Biochemist: Which surface does this nanobody cover on its target, an HPr family phosphocarrier protein from a Planctomycetota bacterium?

The target sequence is MSEEVQAEVVLKNKYGLHARPATLIAQTAKPFRSTISLEKDGTRVDAKSIFGMLTLAAESGSRLIITARGEDASEAVARLSEVIESFDVDD

The starting nanobody is QVQLQESGGGLVQPGGSLRLSCSASGSISSIAGMGWYRQALGKQRELVANITKGGTLTYIDSVKGRFTISRDNAKNMVYLQMNSLKPEDTAVYFCNAVDPPPPGTIERPQYWGQGTQVTVSS

In silico complex, binder last:
Amino acid sequence: MSEEVQAEVVLKNKYGLHARPATLIAQTAKPFRSTISLEKDGTRVDAKSIFGMLTLAAESGSRLIITARGEDASEAVARLSEVIESFDVDD
Amino acid sequence: QVQLQESGGGLVQPGGSLRLSCSASGSISSIAGMGWYRQALGKQRELVANITKGGTLTYIDSVKGRFTISRDNAKNMVYLQMNSLKPEDTAVYFCNAVDPPPPGTIERPQYWGQGTQVTVSS
């Protein structure tokens, strides 16, 4: 069954959504079969695309919405939420 | 190493309630998230609910509004309150914990309890 699952996380690392955090998000997202998006202020991008995520220009403190749809959507959202929360504050 | 122990399963009529408990011990300070999976007979194990270290909640659609995951950090416990139970909720429920990936990797160490049976039958 296809499910749509959402969660909201706050980006707390110092330098925001630059290439290294975007790479970690994409690497975490790619093995899931679900489609996964990351949204900031109404702009939605593919969480499996490093370049897409860089266009968000999300700064420290940004509220991000993770949306996944597919049979593994709940697990995808859970794992991405954990990764984003785990970013090193000084990164 | 993280050790997880579930309790609270049992037999209940449709519409009934159960509360599952999971105690965590060992190297628990770095755990990134804890949650509940279930596995019905003949099916693959599926995530039911998850709570991250930061308190972010995830539920599958079929349990939203009926199940609530919560955590007591002082007791190192995670709970699943299951209300309005249906026969399709029948499964073995497993507690799960996830560490952050080690530096330079994306693989996340996971830990599992032995499972507790929940049976919803008239």

Structural biologist: Mainly an acidic helix from Ser74 to Ser86, with Glu3 and Gln27 at the edges. The binder's CDR2 lies along that helix, while its framework residues Tyr37 and Leu47 meet the target's Glu75. Numbering is sequential along each chain, not by an antibody scheme. Every structure and effect on binding here comes from a prediction model, not a measurement. Each mutant is built on the baseline, the best design so far.

Biochemist: What does R108S do? The binder's Arg108, in CDR3, rests against the target's Arg79, positive beside positive.

Structural biologist: It is predicted to bind more weakly. Ser108 only grazes the target's Val83, though the binder's Val98 and Pro100 now reach Glu82 and Ser86. Losing the long side chain's packing may cost more than relieving the repulsion saves.

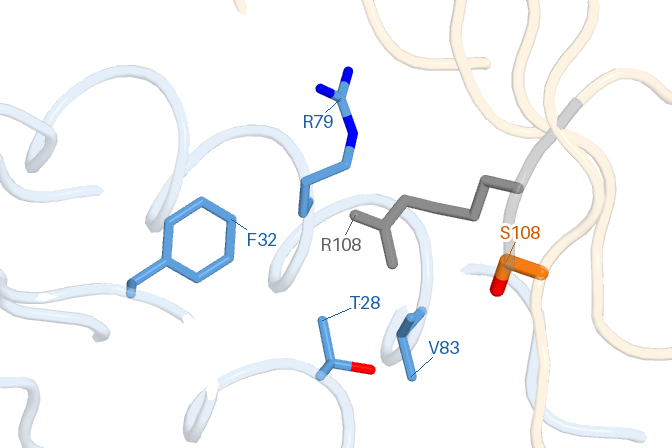
R108S near the target's Arg79 and Val83, with the old side chain gray, the new one orange and target residues blue. These views use one predicted model apiece and draw its polar contacts as dashes; the text counts only contacts that most of the models share.

Biochemist: And T52D/T56I? Both CDR2 threonines touch the target's Ser81 and hydrogen-bond to Glu85, and Thr52 also meets Glu82.

Structural biologist: That mutant is far inferior by the score, with no reliable placement on the target. Aspartate brings negative charge between glutamates, and isoleucine lacks a hydroxyl. Either could be responsible.

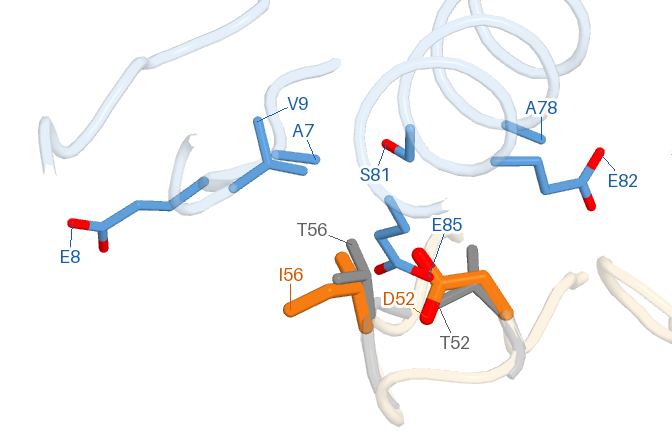
T52D/T56I laid onto the baseline pose, near the target's Ser81, Glu82 and Glu85.

Biochemist: What about T52Y alone, replacing that same partner of Glu85?

Structural biologist: It is a much poorer predicted binder, and its position is uncertain. Tyrosine keeps a hydroxyl, but at the end of a bulky ring that probably cannot fit where threonine meets the helix.

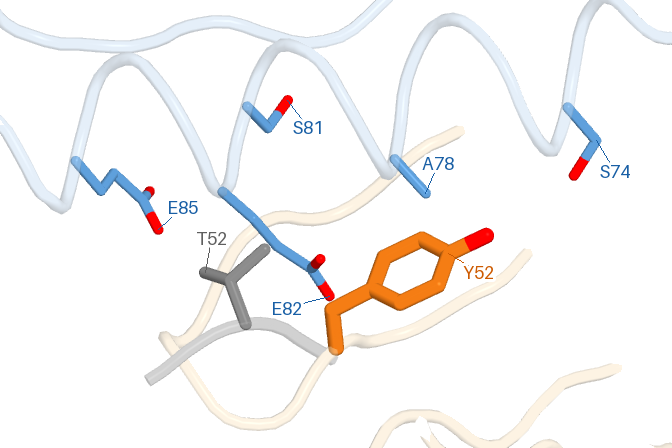
T52Y with the target's Ser81, Glu82 and Glu85.

Biochemist: In CDR1, Ala32 lies against the target's Glu82 and Gly33 just brushes it. How does A32E/G33D fare?

Structural biologist: The pair is predicted to impair binding severely, leaving no trustworthy complex. Larger, acidic side chains plausibly both crowd and repel Glu82.

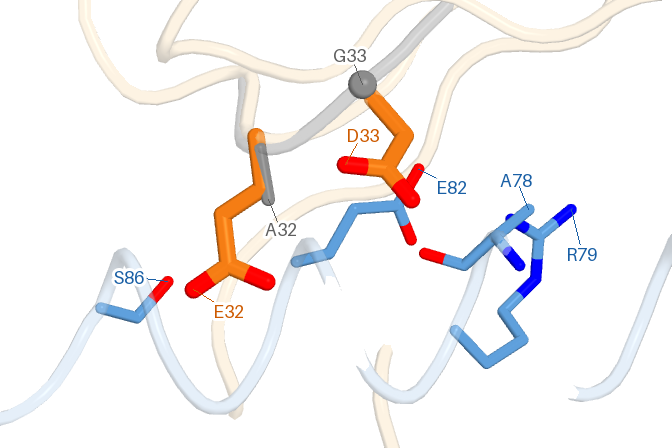
A32E/G33D laid onto the baseline pose, near the target's Arg79 and Glu82.

Biochemist: Take N50T. The binder's Asn50, in CDR2, sits against the target's Ala78 and hydrogen-bonds to Glu82.

Structural biologist: It is predicted to bind far more weakly, without a dependable pose. Threonine is polar too, but its shorter, branched side chain may not reach Glu82 as the amide does.

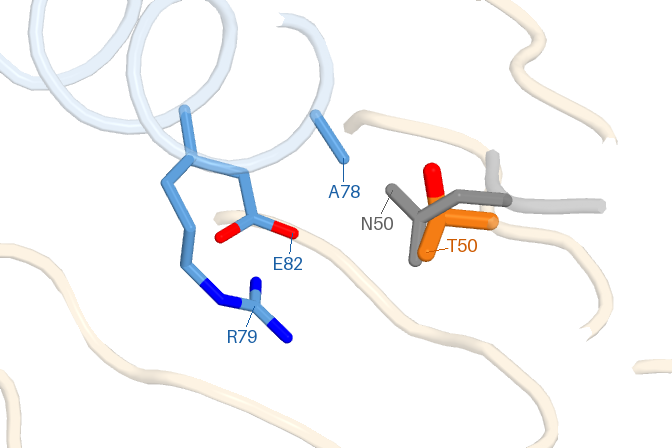
N50T with the target's Ala78, Arg79 and Glu82.

Biochemist: And with N50L at that spot beside Ala78 and Glu82?

Structural biologist: It is inferior by the score, though less drastically. Leu50 keeps the Ala78 contact but cannot hydrogen-bond to Glu82. Other contacts shift: the binder's Val98 gains Glu82, for example, while Leu47 loses its packing against Ser74. Leucine's similar shape may preserve the docking without replacing the amide's chemistry.

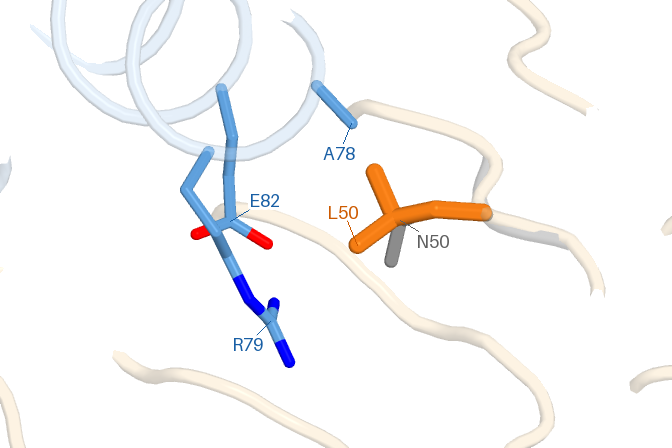
N50L near the target's Ala78, Arg79 and Glu82, with the old binder laid onto the new pose.

Biochemist: What happens with G33D/Y59L? Gly33 is at the fringe of the target's Glu82, and Tyr59 in CDR2 skims its Val5.

Structural biologist: This is a far poorer predicted binder, with no convincing docking. Aspartate near Glu82 is again a suspect, but its effect cannot be separated from losing the ring at 59.

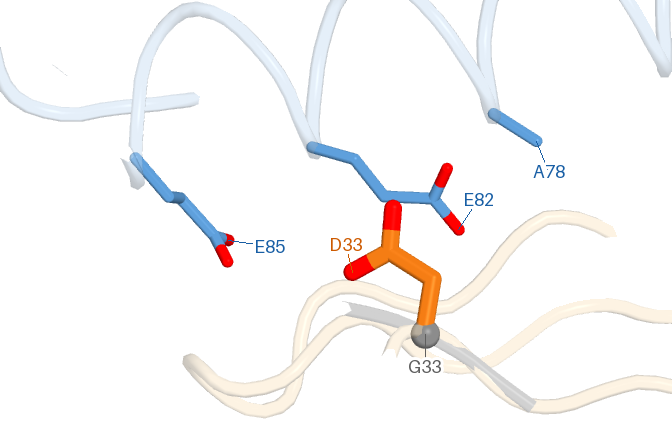
G33D laid onto the baseline pose, near the target's Ala78, Glu82 and Glu85.

Biochemist: How about N50A/T56A, where the original side chains hydrogen-bond to the target's Glu82 and Glu85, respectively?

Structural biologist: By the score it is greatly inferior, and the model cannot place it with confidence. Alanine can supply neither bond, which probably loosens the hold on both glutamates.

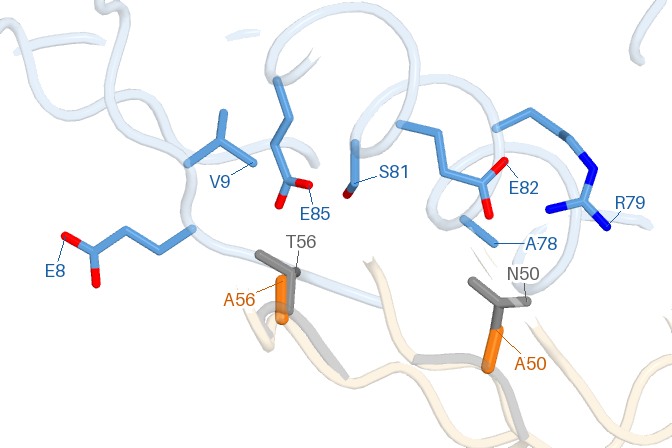
N50A/T56A laid onto the baseline pose, near the target's Ala78, Glu82 and Glu85.

Biochemist: A32K/G33E puts opposite charges at the two small positions facing the target's Glu82. What follows?

Structural biologist: It is predicted to bind much more weakly, and no clear arrangement emerges. Lysine could in principle pair with Glu82, but both replacements add bulk and Glu33 brings another acid. Space may be tight here.

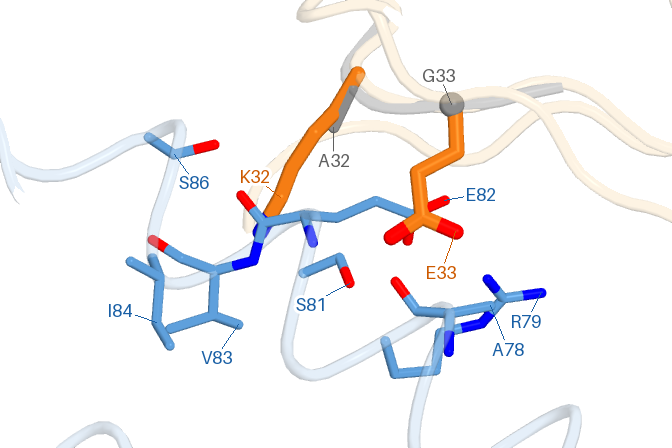
A32K/G33E laid onto the baseline pose, near the target's Arg79, Glu82 and Ser86.

Biochemist: And T52E/R108K? Thr52 bonds to the target's Glu85, and Arg108 leans on its Arg79.

Structural biologist: Together they are predicted to impair binding heavily, leaving the pose unresolved. Lysine preserves the charge at 108, so I suspect the glutamate placed beside Glu82 and Glu85, though neither mutation is isolated.

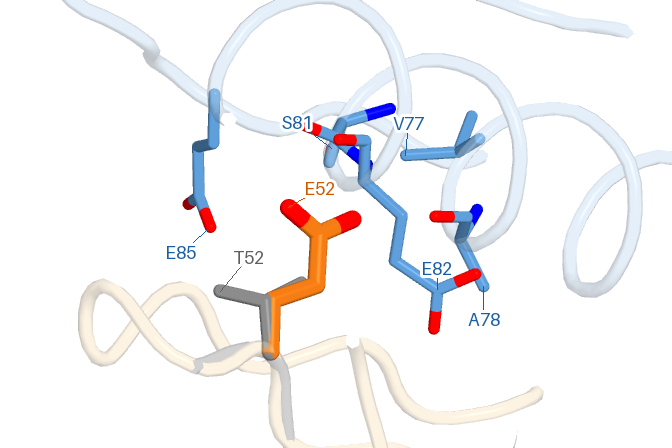
T52E laid onto the baseline pose, near the target's Ser81, Glu82 and Glu85.

Biochemist: What of G33N/N50T? Both original residues face the target's Glu82, Gly33 loosely and Asn50 through a hydrogen bond.

Structural biologist: The mutant is a far poorer predicted binder, again with doubtful placement. N50T already does that alone, so all we learn about Asn33 is that it offers no rescue.

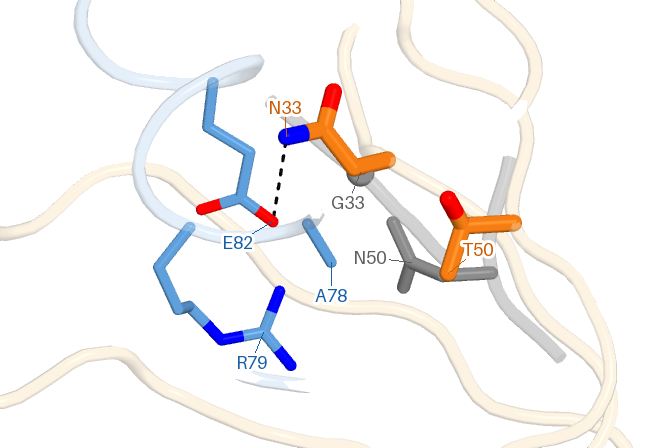
G33N/N50T with the target's Ala78, Arg79 and Glu82.

Biochemist: Consider T52A/T58R. Thr52 holds the target's Glu85, while Thr58, also in CDR2, nestles against its Ser74 and Val77.

Structural biologist: It comes out far inferior by the score and lacks a credible pose. Alanine removes the hydroxyl at 52, and arginine may be too long for the site at 58. Their shares are unknown.

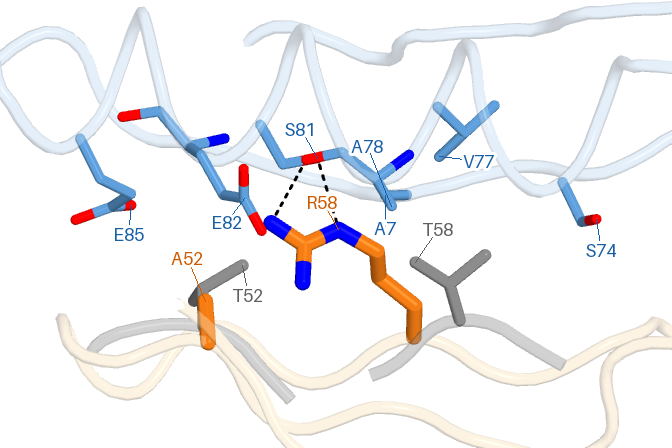
T52A/T58R with the target's Ser74, Val77, Glu82 and Glu85.

Biochemist: How does K53L/T56S compare? Lys53 in CDR2 is marginally in touch with the target's Glu85, and Thr56 bonds to it and contacts Ser81.

Structural biologist: It is predicted to bind far more weakly, with no settled docking. Serine keeps the hydroxyl, so the cause may be threonine's missing methyl, the loss of a positive charge near Glu85, or both.

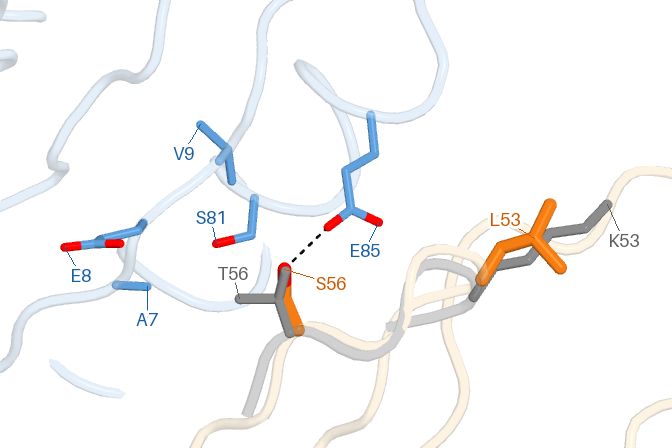
K53L/T56S with the target's Ser81 and Glu85.

Biochemist: What about T58N by itself, at the contact with the target's Ser74 and Val77?

Structural biologist: That is predicted to impair binding greatly, and the complex becomes uncertain. Threonine's compact, branched shape and methyl group probably suit Val77 better than a polar amide does.

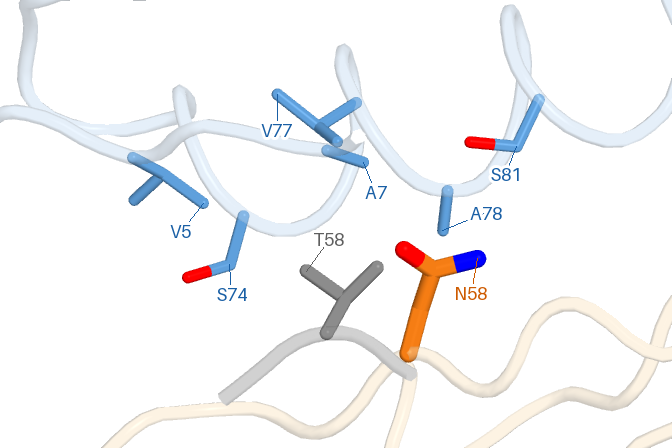
T58N with the target's Ser74, Val77 and Ala78.

Biochemist: In CDR3, Ile106 rests against the target's Gln27. What does I106V do?

Structural biologist: It is predicted to bind more tightly and becomes the baseline. Val106 still meets Gln27. A slightly smaller hydrophobic side chain may fit more comfortably, but the contacts give no clear explanation.

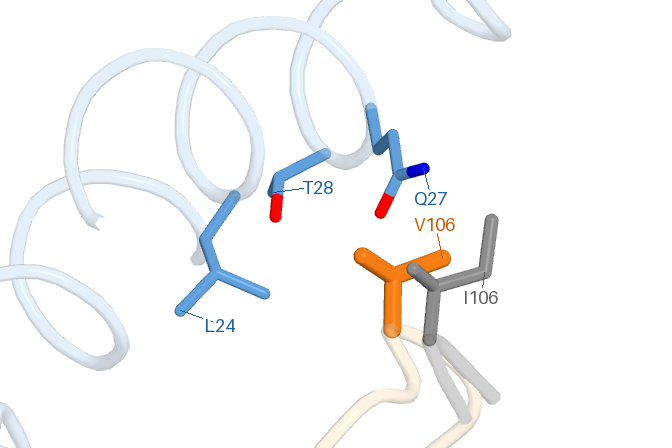
I106V with the target's Leu24, Gln27 and Thr28.

Biochemist: With Val106 in place, what about N50D/L57W? Asn50 now hydrogen-bonds to both Arg79 and Glu82 on the target, and the binder's Leu57 grazes Ala7.

Structural biologist: It is a much poorer predicted binder, with no pose to trust. Aspartate might suit Arg79, but it cannot ordinarily donate a hydrogen bond to Glu82 and would repel it. Tryptophan's bulk could also contribute.

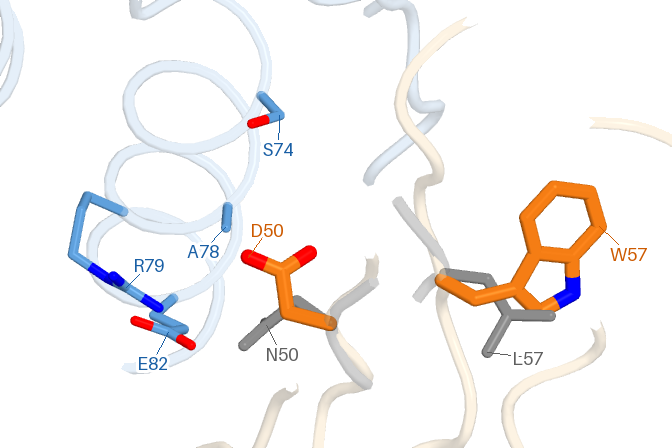
N50D/L57W laid onto the baseline pose, near the target's Ala78, Arg79 and Glu82.

Biochemist: And Y59F/D99G? Tyr59 only skims the target's Val5, and Asp99 in CDR3 has no lasting contact with the target.

Structural biologist: This mutant is superior by the score, so both mutations join Val106 in the baseline. Phe59 still skims Val5 and Gly99 makes no steady contact, but the binder's Val98 now lies against Arg79 and Glu82, and its Asp61 against Glu3. Glycine might let CDR3 settle closer while removing a negative charge near an acidic helix, but neither mutation can be credited alone.

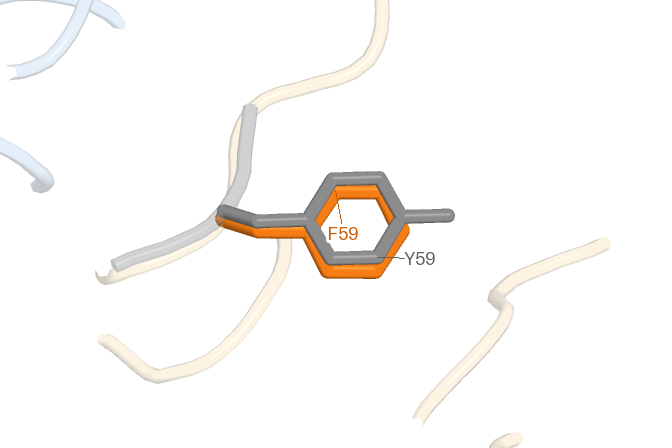
Y59F, with no target residue close enough to be drawn.

Biochemist: What does S30R/R108Q do? Ser30 in CDR1 makes no persistent contact, and in this baseline Arg108 only brushes the target's Val83 and Ser86.

Structural biologist: Predicted binding is about the same, so the baseline stays. Arg30 finds no steady partner. Gln108 touches Arg79 and Val83 and hydrogen-bonds to Glu82 and the Arg79 backbone, while the binder's Pro101 gains Val83. A neutral amide seems compatible here, yet the contacts do not explain why the pair brings no gain.

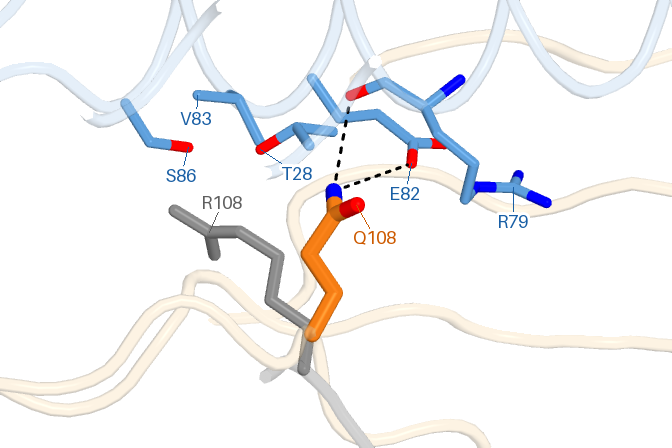
R108Q with the target's Arg79, Glu82 and Val83.

Biochemist: Which design is best overall?

Structural biologist: The one carrying Y59F/D99G/I106V. It is predicted to bind far more tightly than the start, with a confidently modelled interface in which Val106 now lies against the target's Leu24.

Its sequence is QVQLQESGGGLVQPGGSLRLSCSASGSISSIAGMGWYRQALGKQRELVANITKGGTLTFIDSVKGRFTISRDNAKNMVYLQMNSLKPEDTAVYFCNAVGPPPPGTVERPQYWGQGTQVTVSS

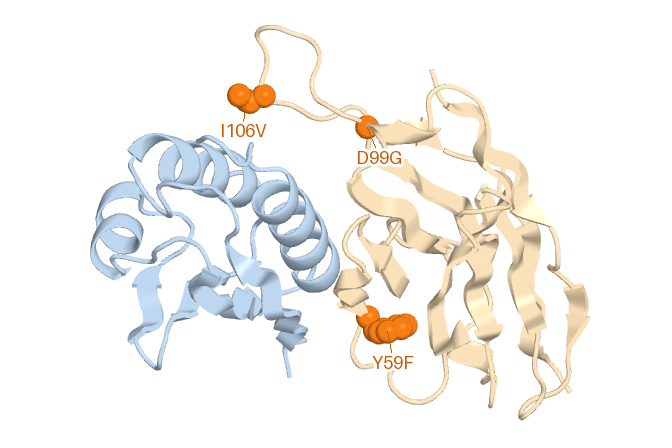
The whole final complex, with the target pale blue, the binder pale orange and side chains that differ from the start as orange spheres.

Biochemist: So what does this target want from a binder?

Structural biologist: The predictions favor compact, neutral hydrogen-bonding side chains along its acidic helix. That means asparagine at binder position 50 for the target's Arg79 and Glu82, threonines at 52 and 56 for Glu85, and threonine at 58 against Ser74 and Val77. The Gly54 backbone also bonds to Glu85, while Tyr37 and Leu47 hold the Ser74 and Glu75 end, though these binder residues are never varied.

They also favor keeping positions 32 and 33 small, with valine at 106 and Phe59 together with Gly99. The gains come from modest trimming around the edge of the interface. What they disfavor is bulk at 52, serine at 108, losing the amide at 50 or the threonine at 58 and, judging from paired mutations, new acidic side chains facing the target's Glu82 and Glu85.